# Substitutions in a minibinder against a Halopiger DUF371 protein

The target was a DUF371 domain-containing protein from Halopiger.

Target sequence: MEEIIHARGHENVSAEHASTFEVTTDDYLTPAGDCILAIEADRAPADFDPDFIAACQDREATITFEIEADGHRDSVVGRGDPDLEFTNERSAVGRTSEYVDDRTIMNGAAFAAEGFDRELVEALADGAEATVTITVE

Starting minibinder sequence: GENLKGYSNKQLIAVLYKLFDEASKFESDEEFVARFRDILKRMPGKYFKKYAPLLDGASEPNASSVADKLIDELEAQ

The two are predicted to dock like this:
């Protein structure tokens, strides 16, 4: 099962955060937001299909976050959790920790923003359009 | 507010997670930022000096990134 988000990069994308990564519906990014990979997302966790959400609400679920921009792509694998909510209307956040809030789409991620391919990050920093694909199995 | 300078790092992390748990109940980004800035004012001054300037002009997603960064620092000590 998968969910797709269309978004874009921004000149302030750095992807240097060690424990989280994020895609947001905001149309604005400051250098402080170093977990944010893409902005102007057309969907948030609250927009996802209920069957997709239910599949993610399982500790045994494997969740993959893929982002592609300007022909560069990378992905990270994390886990589902019964406590995932998918109720946030603004931001989707992946975490290397086990913490969960209403923004969290996976926890136990293998890496965070700093782990994404630097050519991909450079494309996002140039403002490229981005496609995010979140897959649960 | 409560003085946090005597708190352990684990206790400070719990305060920051409570901020996240309450974030959806705030009426605006400015309320989230004000609450986080207030937490920083009550922490040891090195954290206020390092992190408070990053909140200028921040939306809630940007400020949340800053709060997560502070949590990482507290966990690393």
């Amino acid at each position: 099962m998968e969910e797709i988000i269309h978004a874009r990069g921004h000149e302030n994308v750095s992807a240097e955060h060690a424990s989280t990564f994020e895609v947001t519906t905001d149309d604005y990014l400051t250098p402080a937001g170093d977990c944010i990979l893409a902005i102007e997302a057309d969907r948030a966790p609250a927009d996802f299909d209920p069957d997709f959400i239910a599949a993610c609400q399982d500790r045994e679920a494997t969740i993959t976050f893929e982002i592609e921009a300007d022909g560069h792509r990378d992905s990270v694998v994390g886990r589902g959790d019964p406590d995932l909510e998918f109720t946030n209307e603004r931001s989707a956040v992946g975490r290397t920790s086990e913490y969960v809030d209403d923004r969290t789409i996976m926890n136990g991620a293998a890496f965070a923003a700093e782990g994404f391919d630097r050519e991909l990050v450079e494309a996002l920093a140039d403002g490229a359009e981005a496609t995010v694909t979140i897959t649960v199995e | 507010g409560e003085n946090l300078k005597g708190y352990s790092n684990k206790q400070l992390i719990a305060v920051l997670y409570k901020l996240f748990d309450e974030a959806s109940k705030f009426e605006s980004d400015e309320e989230f930022v004000a609450r986080f800035r207030d937490i920083l004012k009550r922490m040891p001054g090195k954290y206020f000096k390092k992190y408070a300037p990053l909140l200028d002009g921040a939306s809630e997603p940007n400020a949340s990134s800053v709060a997560d960064k502070l949590i990482d620092e507290l966990e690393a000590q």

The structures and binding effects here are all computed predictions, and experiments might show otherwise.

## G57A

The G57A substitution was predicted to compromise affinity for the target. Binder G57 lay in a loop, only grazing target Y28 and T30, and the alanine candidate could not be placed reliably on the target. Such faint contacts did not explain the loss, although the loop may have needed a backbone shape that glycine adopts more easily.

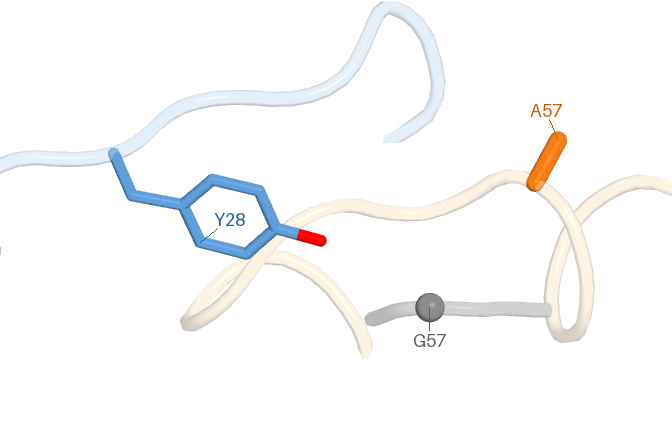
G57A overlaid on the earlier pose near target Y28, with the old side chain gray, the new one orange and the target blue. Each close-up shows one of several predicted models, with close polar atoms joined by dashes; some don't hold up in repeat predictions, and the text doesn't count them.

## K69I

The computed verdict on K69I was that it destabilized binding. In binder helix 4, K69 had formed a salt bridge with target D34. Isoleucine left the binding mode uncertain, plausibly because a short, branched hydrocarbon could not pair with that carboxylate.

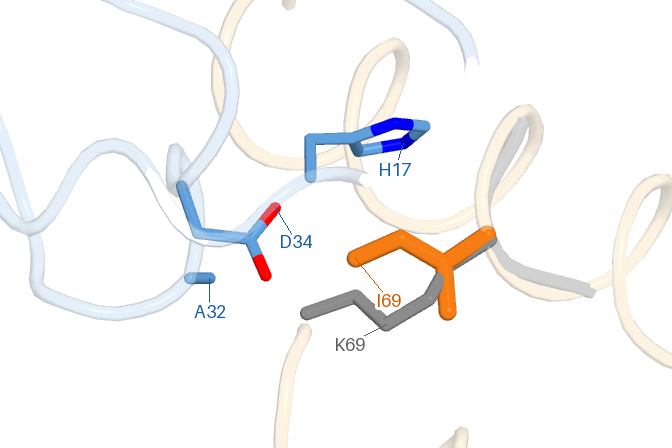
K69I overlaid on the earlier pose, with target H17, A32 and D34.

## P61K

Predicted affinity decreased after P61K, relative to the best design so far. Binder P61, in helix 4, had rested against target D26 and R90, and no dependable complex emerged with lysine. A long, flexible cation may have been a poor replacement for a compact ring beside an arginine.

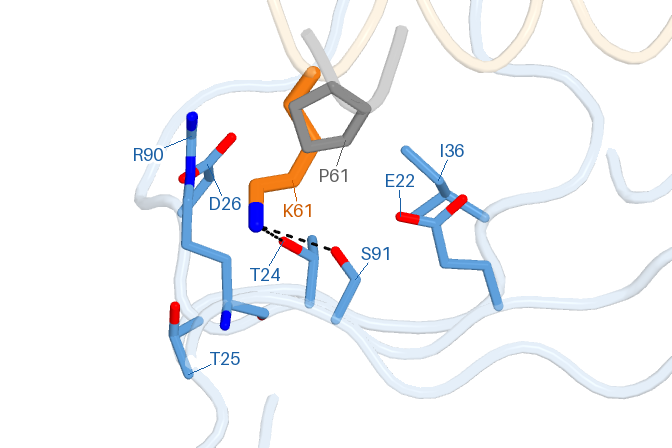
P61K with nearby target residues, including D26, R90 and S91.

## E60P

The E60P substitution weakened modelled binding. Binder E60 had made a salt bridge from helix 4 to target R103, whereas the proline candidate had no well-defined placement. Proline removed the charge and also restricted the backbone, and either change could have been responsible.

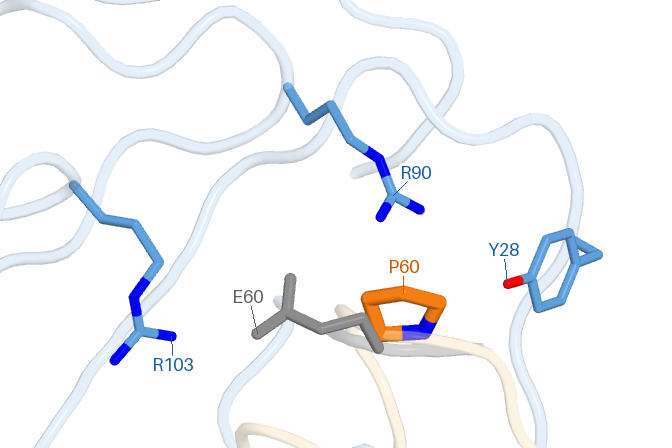
E60P with target Y28, R90 and R103.

## S65R

The S65R candidate was judged less stable in its predicted binding. In helix 4, binder S65 had lain against target G33 and hydrogen-bonded to target D34, while its backbone bonded to target H17. Arginine gave no trustworthy arrangement, suggesting that this close approach left too little room for it.

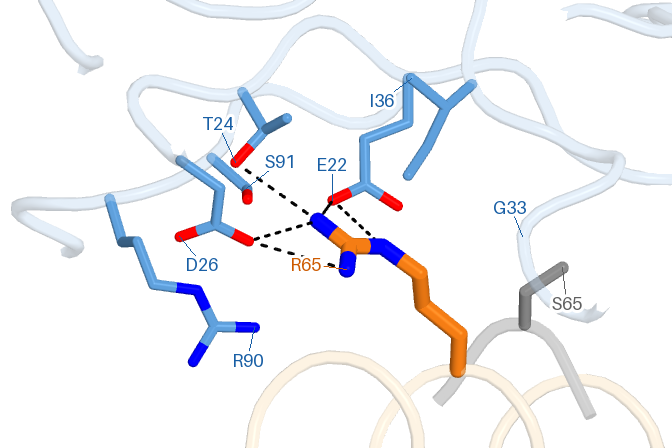
S65R among target residues including E22, D26, G33 and I36.

## V66I

With the best design so far as reference, computed affinity fell following V66I. Binder V66, in helix 4, had only brushed target A32, yet an extra methylene group left the complex unresolved. The contacts offered no clear explanation.

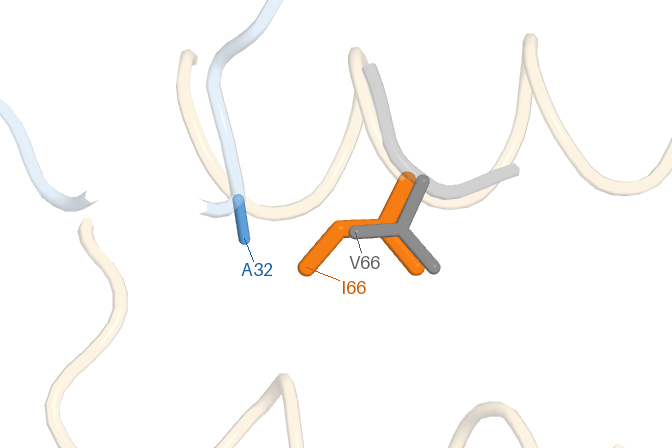
V66I beside target A32.

## P61G

The P61G substitution was expected to reduce affinity. It removed the ring that binder P61 had set against target D26 and R90, and the candidate found no convincing position. Since lysine had also fared worse, the shape and rigidity of proline probably mattered here.

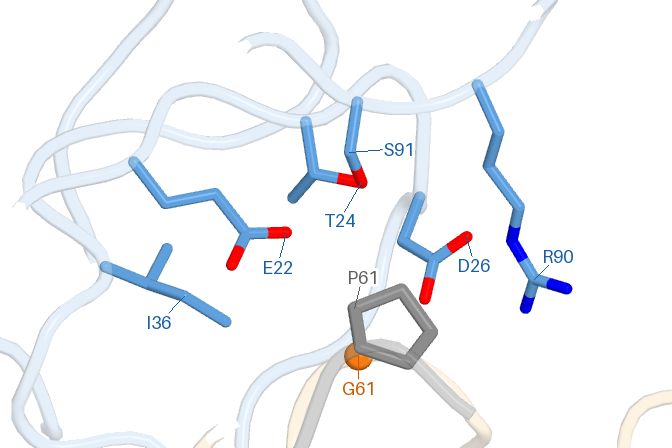
P61G overlaid on the earlier pose, with target residues including D26 and R90.

## D68W

For D68W, the prediction was a destabilized complex. Binder D68, in helix 4, had touched target T20 and formed a salt bridge with target R95. How the tryptophan candidate would sit remained unclear. Its large, neutral ring could not keep the charge pair and may also have crowded the site.

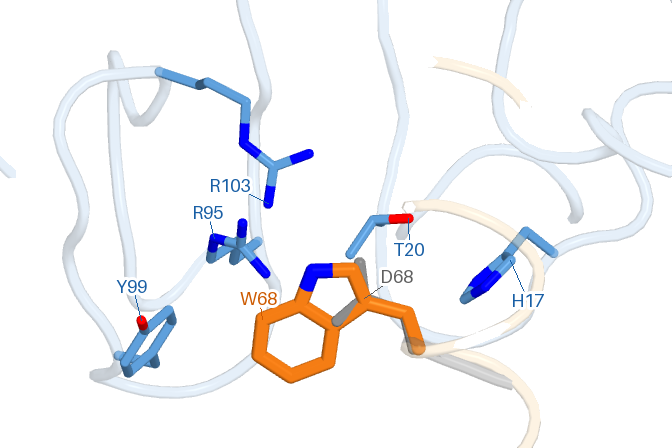
D68W overlaid on the earlier pose, with target residues including T20, R95 and Y99.

## N62F

Modelled affinity after N62F dropped below that of the best design so far. From helix 4, binder N62 had hydrogen-bonded to the side chain and backbone of target T30 and nestled against target T30 and G33. Phenylalanine yielded no reliable complex, perhaps because it brought bulk to this target loop without any polar group to bond with it.

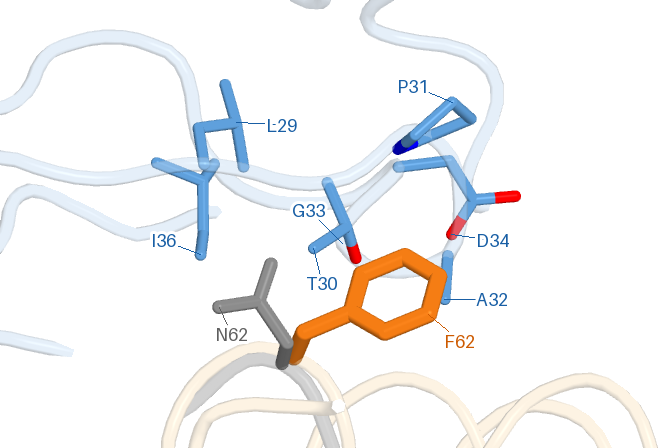
N62F overlaid on the earlier pose, beside target residues including T30 and G33.

## D72A

The D72A substitution compromised predicted affinity. Binder D72, in helix 4, had hydrogen-bonded to target S19, which the methyl group of alanine cannot do. The candidate's placement became uncertain, suggesting that this polar contact helped hold the helix. The starting sequence remained the best design so far.

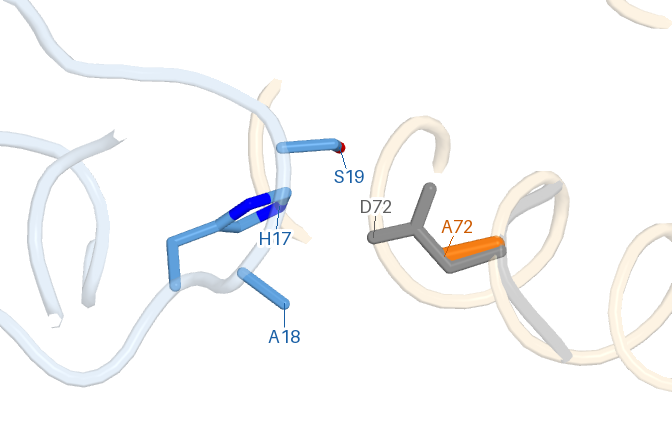
D72A overlaid on the earlier pose, with target H17, A18 and S19.

## N62Q

The computed verdict on N62Q was that it stabilized binding. Binder Q62 kept the hydrogen bonds to target T30 and the packing against target T30 and G33. It also reached target L29 and bonded to the backbone of target Y28. Glutamine carries the same amide as asparagine on a longer chain, and that reach probably let it fit the target loop more closely. Q62 was carried forward.

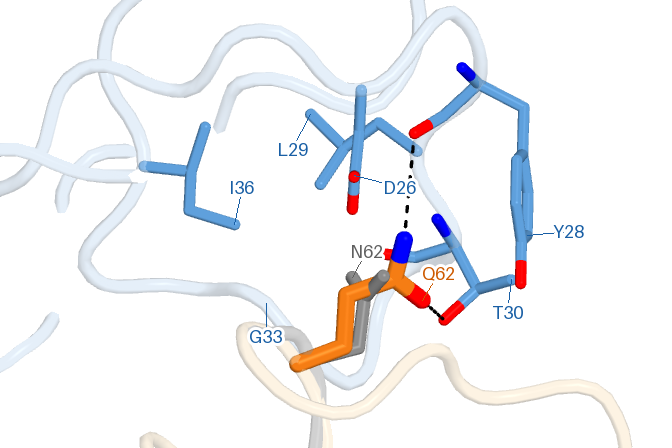
N62Q with target residues including Y28, L29, T30 and G33.

## D29Q

Against the best design so far, which now contained Q62, predicted affinity decreased sharply with D29Q. Binder D29, in helix 2, had formed a salt bridge with target R90, and the glutamine candidate could not be positioned with confidence. A neutral amide was apparently no substitute for the negative charge, although the added length may also have contributed.

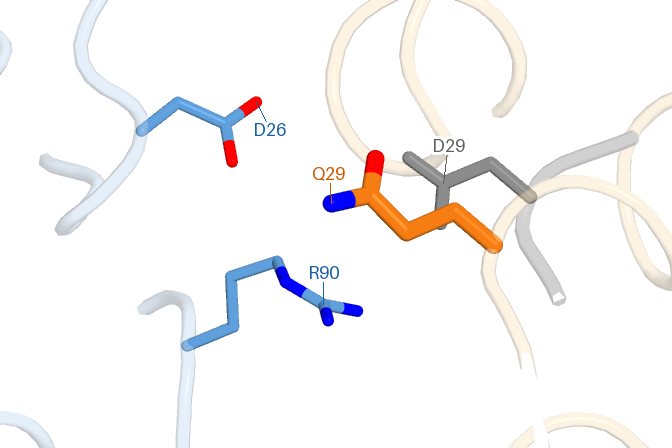
D29Q with target D26 and R90.

## F20L

The F20L substitution greatly boosted predicted affinity. In binder helix 1, both phenylalanine and leucine lay against target Y99. The gains appeared elsewhere: binder S24 acquired a hydrogen bond to target D102, and binder E60 recovered the salt bridge to target R103 seen in the starting design. The smaller leucine may have let the binder settle closer to these polar partners while preserving hydrophobic contact. L20 was retained alongside Q62.

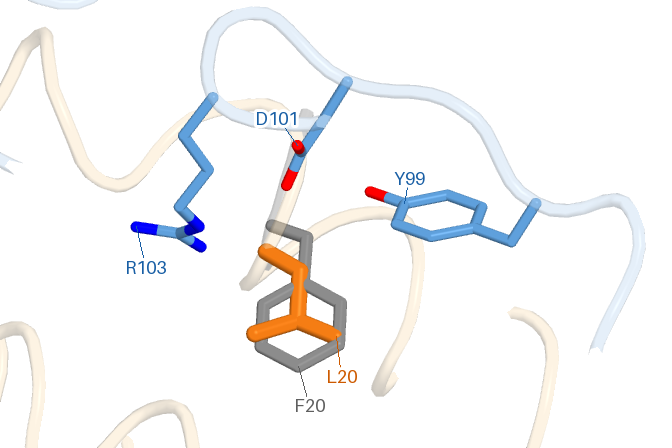
F20L with target Y99, D101 and R103.

## K69R

The K69R candidate was predicted to bind more stably. Binder R69 preserved the salt bridge to target D34 and added a hydrogen bond to the backbone of target A32, while its own backbone bonded to target H17. Unlike the isoleucine tried earlier, arginine kept the positive charge, and its broad guanidinium group probably helped by engaging neighboring acceptors together. R69 joined L20 and Q62 in the best design so far.

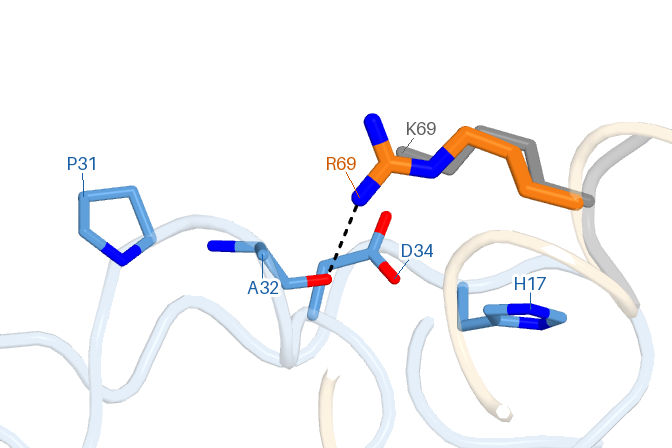
K69R with target H17, P31, A32 and D34.

## L20F

Computed affinity fell steeply from that of the best design so far after the reversion L20F. Phenylalanine still met target Y99, but binder S24 lost its hydrogen bond to target D102, and binder E60 its salt bridge to target R103. New contacts from binder S65 to target G33 and the C35 backbone, and from binder R69 to target D34, did not compensate. This mirror image of F20L supported the idea that leucine acted through the fit of other residues.

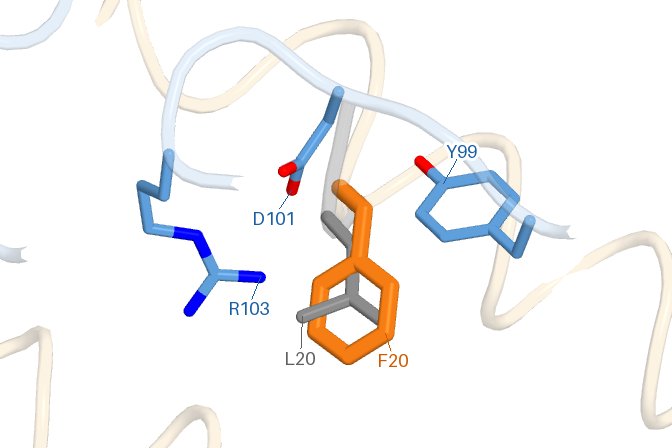
L20F with target Y99, D101 and R103.

## A58L

The A58L substitution severely compromised modelled affinity. Binder A58, in a loop, had made only glancing contact with target Y28. Leucine pressed against target T30 and A32, while binder Q62 lost its bond to the backbone of target Y28. The larger side chain may have disturbed the way the binder and target loops met, at a cost that outweighed its new packing.

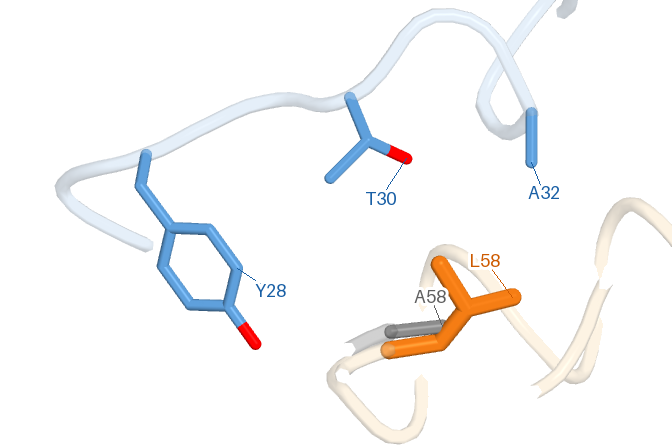
A58L with target Y28, T30 and A32.

## Q62E

For Q62E, the predicted effect on binding was roughly neutral. Binder E62 retained the hydrogen bonds to target T30 and the packing against target L29, T30 and G33. It gained contact with target A32 but no longer bonded to the backbone of target Y28. Binder S59 also lost its hydrogen bonds to target D26 and Y28, and binder P61 its contact with target D26.

That these losses were tolerated suggested that a polar side chain of this length mattered more than the particular bond to target Y28. Without a clear gain, the binder kept Q62.

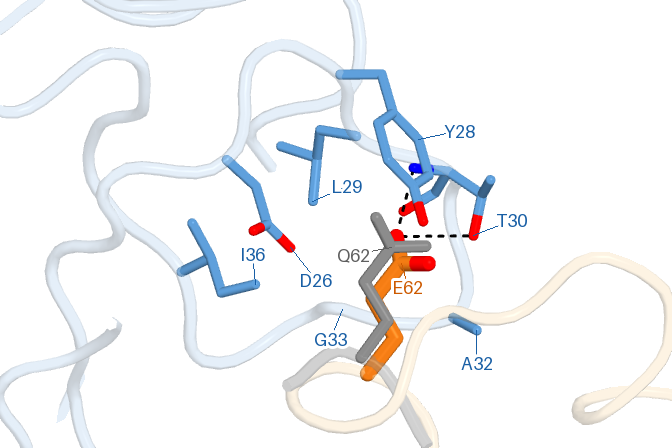
Q62E with target residues including Y28, L29, T30 and A32.

## P61E

Following P61E, expected affinity was far below that of the best design so far. Proline had leaned on target D26 and R90. Binder E61 instead lay against target R90 and S91, hydrogen-bonded to that serine and formed salt bridges with target R90 and R103. However, it also came close to the negatively charged target E22, and binder E60 lost its bridge to target R103. Repulsion may have added to the cost, but loss of the proline ring was the simplest explanation shared with the lysine and glycine candidates.

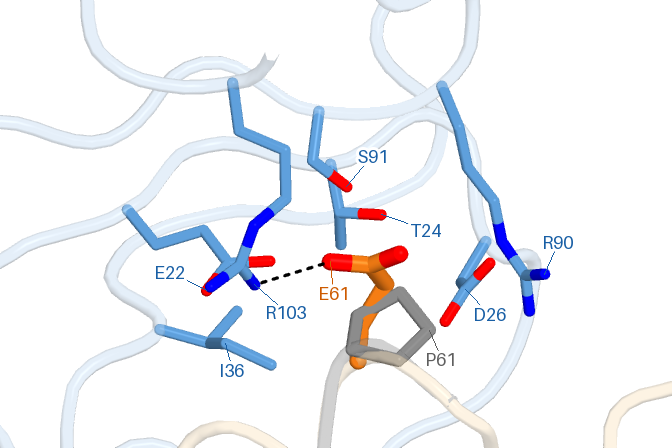
P61E with target residues including E22, R90, S91 and R103.

## Q62T

The Q62T substitution was predicted to weaken affinity greatly. Binder Q62 had engaged target Y28, L29, T30 and G33, whereas threonine produced no credible bound arrangement. Although polar, threonine is short and branches near the backbone, so it probably could not reach into the loop as glutamine and glutamate had.

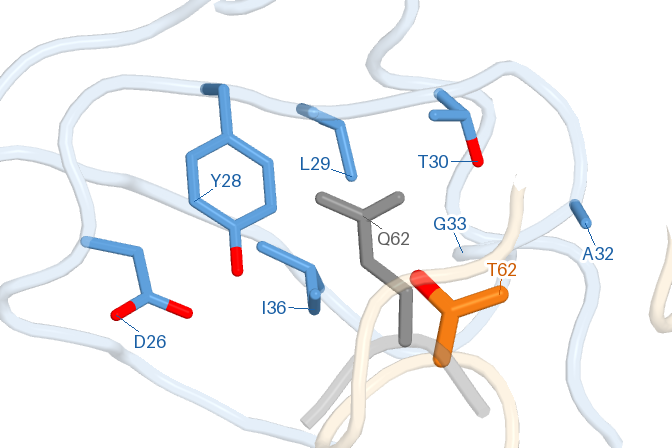
Q62T with target residues including Y28, L29, T30 and G33.

## The design with F20L, N62Q and K69R

The best design overall combined F20L, N62Q and K69R. It was predicted to bind far better than the starting design, and its interface was modelled with confidence.

Final sequence: GENLKGYSNKQLIAVLYKLLDEASKFESDEEFVARFRDILKRMPGKYFKKYAPLLDGASEPQASSVADRLIDELEAQ

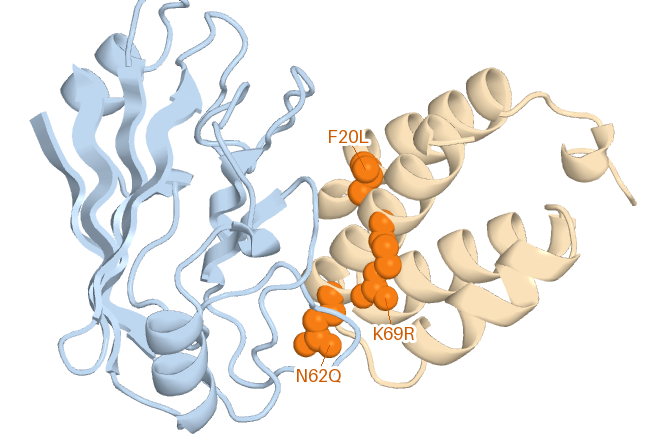
The whole final complex, with the target pale blue, the binder pale orange and the side chains changed by F20L, N62Q and K69R as orange spheres.

## What the predictions favored for this target

Binder helix 4 carried most of the modelled interface. The predictions favored proline at position 61, against target D26 and R90, and a long polar side chain at 62, against target L29 and T30. There, glutamine and glutamate performed about equally, while asparagine, threonine and phenylalanine did less well. At binder position 69 they favored a positive charge facing target D34, with arginine ahead of lysine. In helix 1, leucine at 20 was strongly preferred to phenylalanine against target Y99, which binder Y17 and D21 also contacted, though neither was varied.

The predictions also favored keeping the binder's acidic side chains: D29 for target R90, E60 for target R103, D68 for target R95 and D72 for target S19. Each of these preferences rested on a single replacement.

The changes to avoid were removing those charges, replacing the proline, and enlarging binder G57, A58, S65 or V66. Added contacts alone were a poor guide, since A58L and P61E both made new ones and were predicted to bind much worse. The favored substitutions kept each side chain's chemical character while adjusting its size or reach.